A nanobody against a bacterial VapC toxin

Let's begin with the surface our nanobody covers on its target, a VapC family toxin from a bacterial type II toxin-antitoxin system. Helices, strands and loops all contribute, placing hydrophobic side chains beside acidic and basic ones. Every structure and binding outcome here is computed, with no affinity measurement behind it.

The target: MVFIDTDVLSIFAKIQRLPLLFSIFNEDPINISAAVENELQAGVSKGFDFAQDIMVLHSQGRIATYYPTAVYHQFMTTLPWTLGSGERESMAICKRLSAIFVSNERRVKHHCRENGVDCVNLAEILRALWELGILLQADVRNIITEIRTKDNLKFRTTDSIFKS

The starting nanobody: QVQLVETGGGLVQPGGSLRLSCTASGFMFYFRNMNWVRQAPGKGLEWLSLIERFEGRTSYADSVKGRFTISRDNAKNTLYLQMNSLQPDDTAVYFCARAMPSDEPNGLLTIDHWGQGTQVTVSS

Numbering runs sequentially along each chain, with no antibody scheme. At the outset, the binder's CDR1 lies over hydrophobic target residues, including F25, V120 and L132. CDR2 meets the target's E124 and R127, and CDR3 reaches its R113, V117 and D118. Each round changes the best design so far, which we'll call the parent.

Round 1. For the F31K variant, we'd expect far weaker binding than the parent's. The binder's F31 rests against target I24, F25 and V120, and with lysine there, no reliable complex emerges. Burying a charge among those hydrophobic side chains is probably too costly.

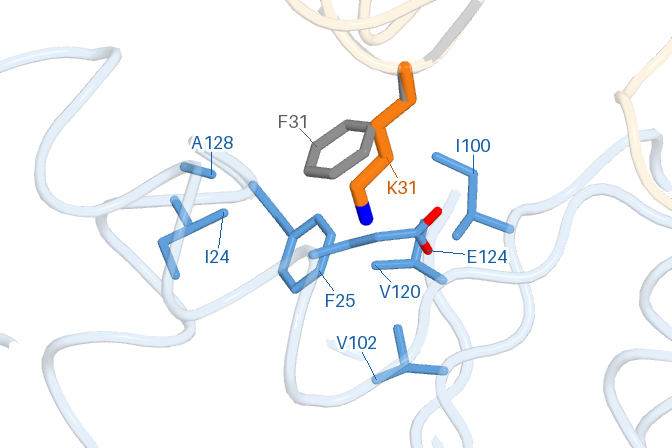
F31K laid onto the parent's pose, with the old side chain gray, the new one orange, and target residues including I24, F25 and V120 blue. These views use one predicted model apiece and draw its polar contacts as dashes; some don't hold up in repeat predictions, and the text doesn't count them.

Round 2. A quick look at E55W: it seems neutral for predicted binding. Glutamate only grazes target R127, S160 and K163, while tryptophan lies against R127, S160 and S164. The extra contact brings no clear benefit, so we keep the parent.

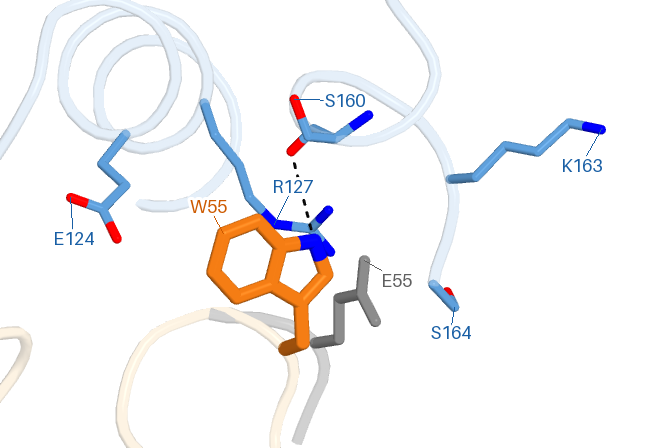
E55W beside target R127, S160, K163 and S164.

Round 3. Incorporating Y30D and R32L is predicted to reduce affinity sharply. In the parent, Y30 covers target A128, E131 and L132 and hydrogen-bonds to E131, while R32 forms a salt bridge with target D118. The variant cannot be placed with confidence. Either loss could matter, as could putting an acid near E131.

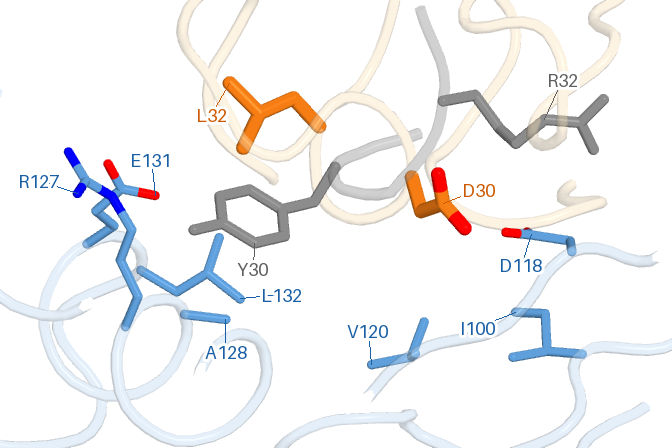
Y30D and R32L with target D118, A128, E131 and L132.

Round 4. Adding F54I to the binder should make binding tighter. Both side chains sit against target E124 and R127, so the contacts don't explain the gain. Perhaps the smaller, branched shape fits better. This variant becomes the parent.

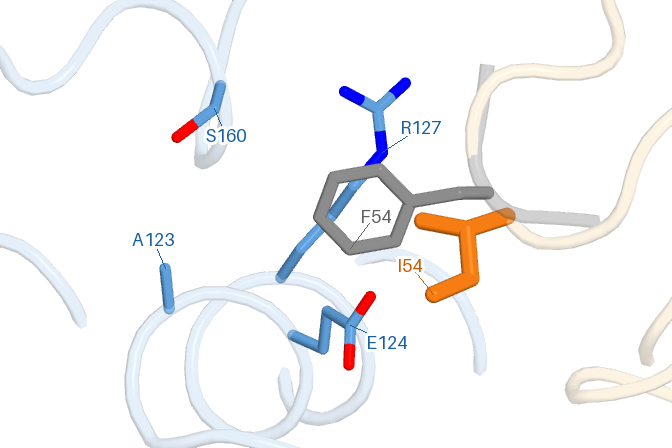
F54I beside target E124 and R127.

Round 5. D103H renders the binder less potent in the predictions. Histidine still leans on target R113, but aspartate's salt bridge is gone, and binder P101 leaves target G116. Losing the charge pair may outweigh the contacts that binder F31 and R53 gain.

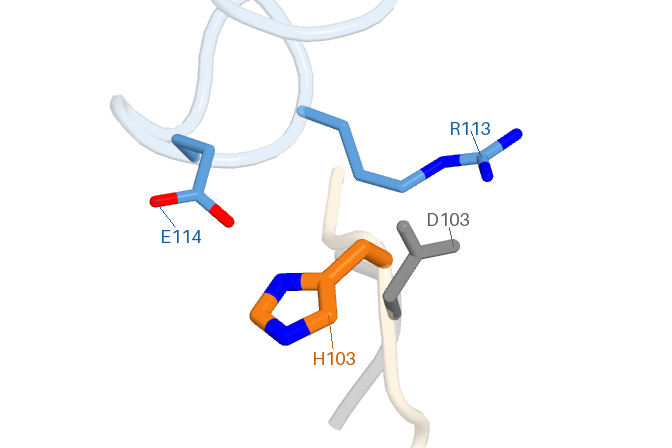
D103H beside target R113 and E114.

Round 6. If the binder undergoes R32Q, we expect the complex to form less readily. In this parent, arginine only brushes target D118, and glutamine makes similarly faint contact with target I100 and D118. The cost may be indirect: binder M28 comes away from target I100, and binder R53 loses its salt bridge to target E124.

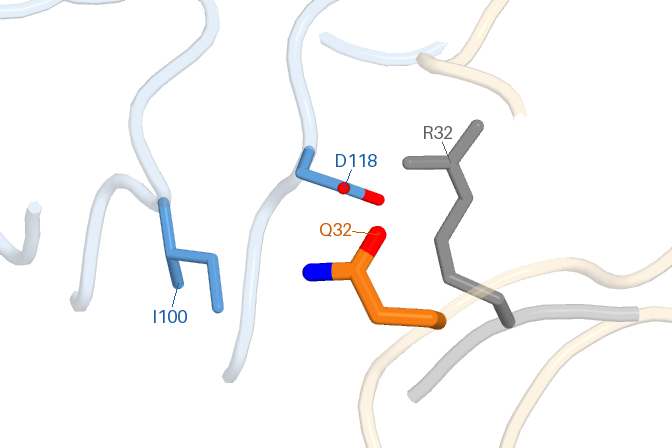
R32Q beside target I100 and D118.

Round 7. For the variant with M28S and M100V, we'd expect stronger binding than the parent's. Serine trades methionine's packing against target F25 and I100 for a hydrogen bond to the F25 backbone. Binder M100 has no steady contact, and valine just skims target G116 and D118. Meanwhile, binder F31 gains contact with target I24, E124 and A128, although binder P101 leaves target G116. A better seated ring may be the reason, but we can't credit either change alone. Both carry forward.

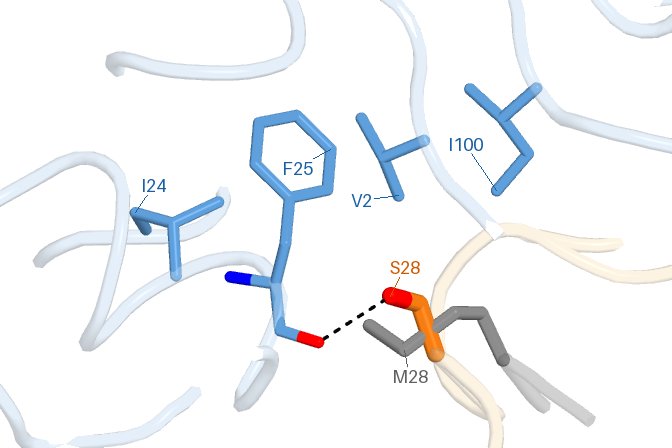
M28S with target V2, I24, F25 and I100.

Round 8. A quick look at F31Y: it seems to hurt predicted binding badly. The parent's phenylalanine nestles among target I24, F25, V120, E124 and A128, whereas the variant finds no convincing placement. Tyrosine adds only a hydroxyl, which suggests this site lacks the room or a hydrogen-bond partner for it.

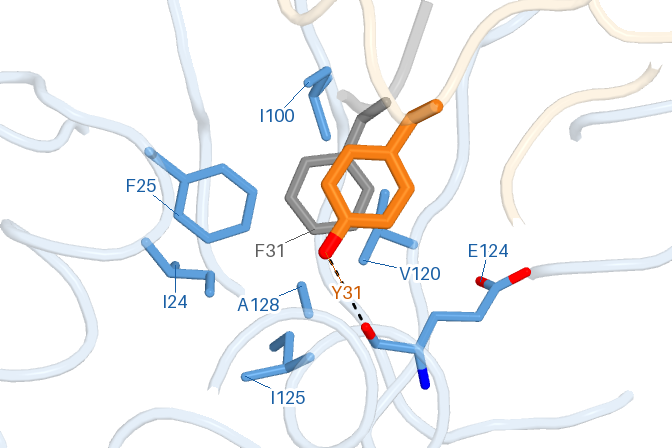
F31Y among target I24, F25, V120, E124 and A128.

Round 9. Incorporating V100T and P101R is expected to reduce affinity. Threonine, like valine, hardly reaches the target, just brushing S98. Arginine gives up proline's packing against target V117 and D118 to touch G116 and hydrogen-bond to its backbone, but it comes close to positively charged target K95. CDR1 contacts rearrange too. Repulsion is a plausible cause, though we can't separate the two changes.

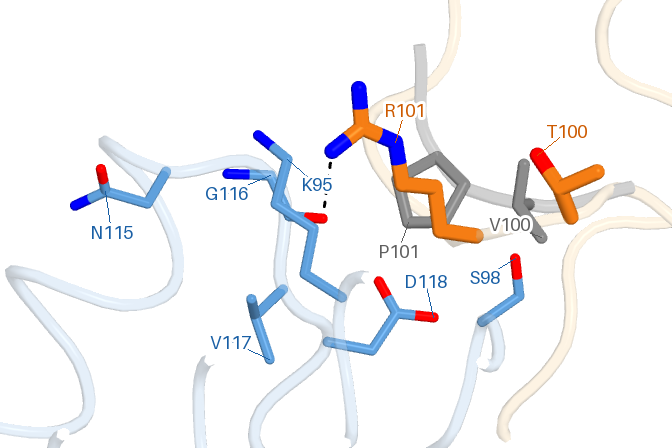
V100T and P101R near target K95, S98 and G116, with the parent laid onto the variant's pose.

Round 10. Adding P101D should make predicted binding much tighter. In place of proline's packing against target V117 and D118, aspartate makes a salt bridge with target R113 and a backbone hydrogen bond to D118. Binder D103 also gains a backbone-to-backbone hydrogen bond with R113. Both the complementary charge and the release from proline's backbone constraints may help. This is our new parent.

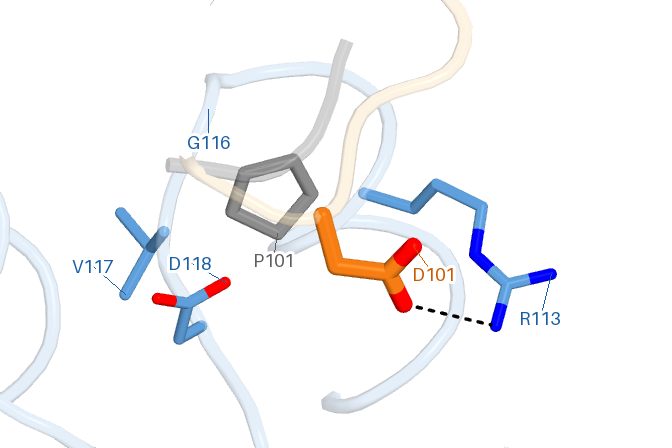
P101D with target R113, V117 and D118.

Round 11. Y30H renders the binder less potent, as modelled. Histidine keeps contact with target L132 but loses tyrosine's packing against A128 and E131, along with the E131 hydrogen bond. The shorter side chain probably can't span this stretch of helix. Elsewhere, binder E55 loses a salt bridge to target R127, while binder R53 gains one to target D118.

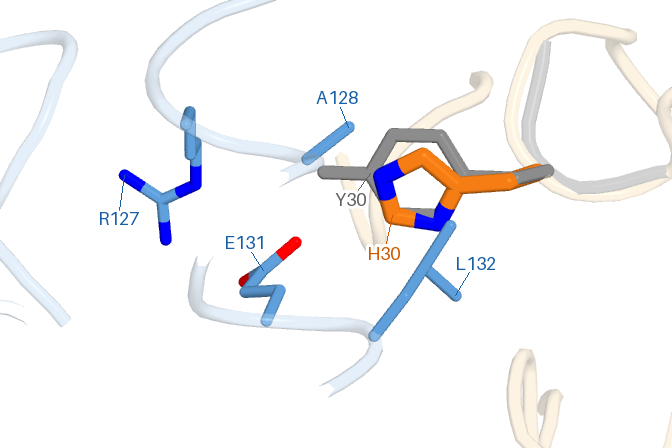
Y30H beside target A128, E131 and L132.

Round 12. If the binder undergoes F31Y and I54L, its complex is predicted to form far less readily. The parent has F31 in its hydrophobic site and I54 against target E124, while the variant has no dependable bound structure. F31Y alone is very damaging in round 8, so it is the likely cause, and leucine's own effect remains unknown.

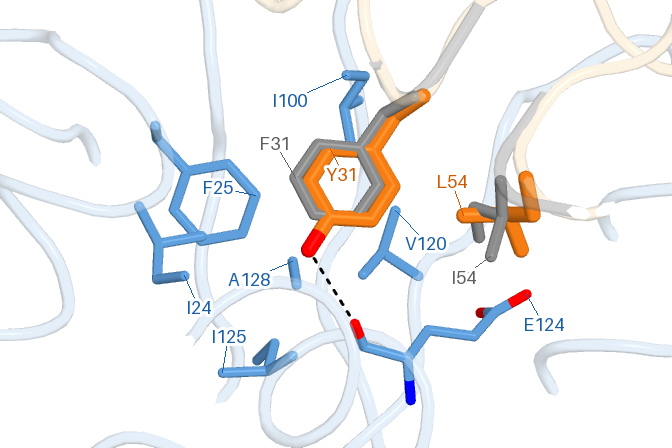
F31Y and I54L with target F25, V120 and E124.

Round 13. For the V100H variant, we'd expect weaker binding than the parent's. Valine and histidine both touch target G116, so the contacts offer no explanation. A larger, more polar ring may be harder to accommodate against this loop.

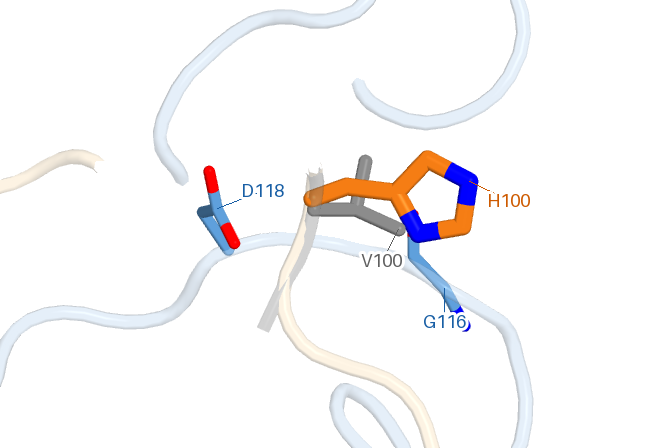
V100H beside target G116 and D118.

Round 14. A quick look at D103Y: predicted binding seems about the same. Tyrosine keeps the packing and backbone hydrogen bond with target R113, adds contact with target H110 and E114, and hydrogen-bonds to H110. With binder D101 now supplying the salt bridge to R113, an acid at 103 may matter less than in round 5. The parent stays.

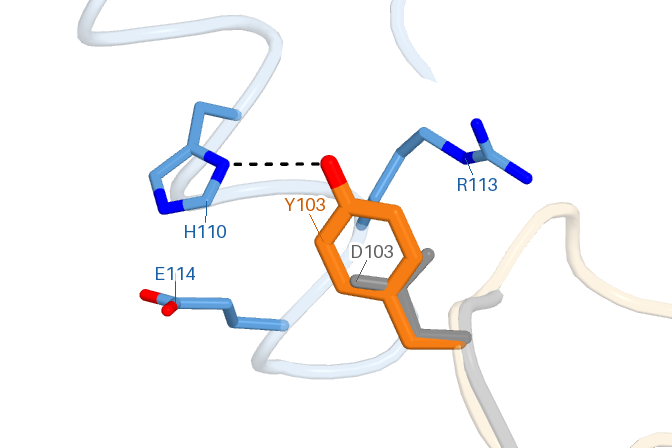
D103Y beside target H110, R113 and E114.

Round 15. Incorporating R53I is predicted to reduce affinity greatly. Arginine, despite sitting near positively charged target K109, hydrogen-bonds to the backbone of target C119 and pairs with target E124. Isoleucine merely rests against target V120 and E124, and binder D103 loses its hold on target R113. The polar bonds appear to be worth much more than any relief from repulsion.

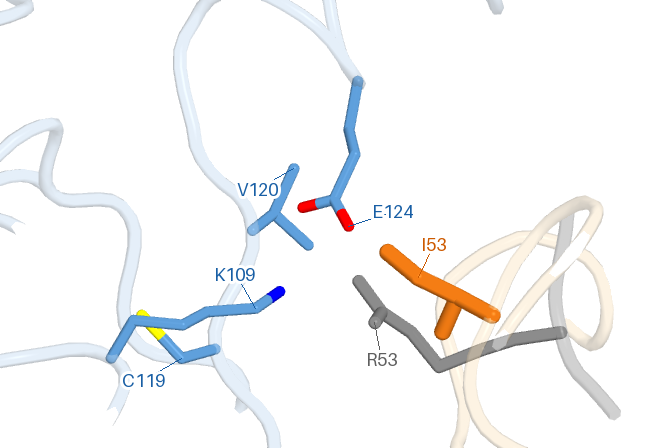
R53I with target K109, C119, V120 and E124.

Round 16. Adding R32Q to the current parent should make predicted binding far weaker. Here arginine hydrogen-bonds to the backbone of target S98, lies against target I100 and D118, and forms a salt bridge with D118. With glutamine, no trustworthy arrangement emerges. The same change costs more than in round 6, plausibly because arginine is more fully engaged in this parent.

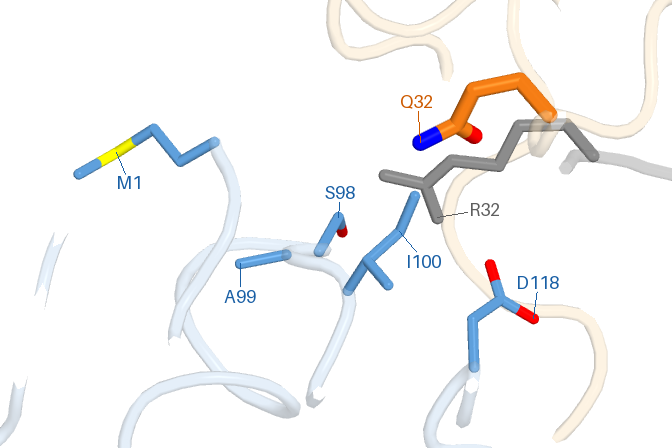
R32Q with target S98, I100 and D118.

The best design of the series comes from round 10. It carries M28S, F54I, M100V and P101D, has a confidently modelled interface, and is predicted to bind far better than the start.

Its sequence: QVQLVETGGGLVQPGGSLRLSCTASGFSFYFRNMNWVRQAPGKGLEWLSLIERIEGRTSYADSVKGRFTISRDNAKNTLYLQMNSLQPDDTAVYFCARAVDSDEPNGLLTIDHWGQGTQVTVSS

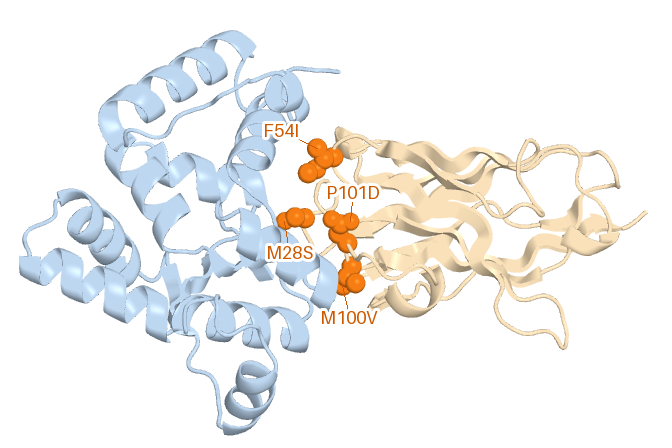
The final complex, with the target pale blue, the binder pale orange, and side chains that differ from the start as orange spheres.

So what does this target want from a binder? In CDR1, the predictions favor phenylalanine at 31 for the hydrophobic site around target F25 and V120, and tyrosine at 30 to reach target E131. They favor arginines at binder positions 32 and 53, facing target D118 and E124, and aspartate at 101, facing target R113. Around these, they prefer compact side chains on the binder: isoleucine at 54, and serine at 28 together with valine at 100.

Large aromatics at binder positions 55 and 103 add contact without a predicted gain. The predictions argue against a charge or hydroxyl at 31, histidine at 30 or 100, uncharged replacements for either arginine, and, less certainly, a positive charge at 101.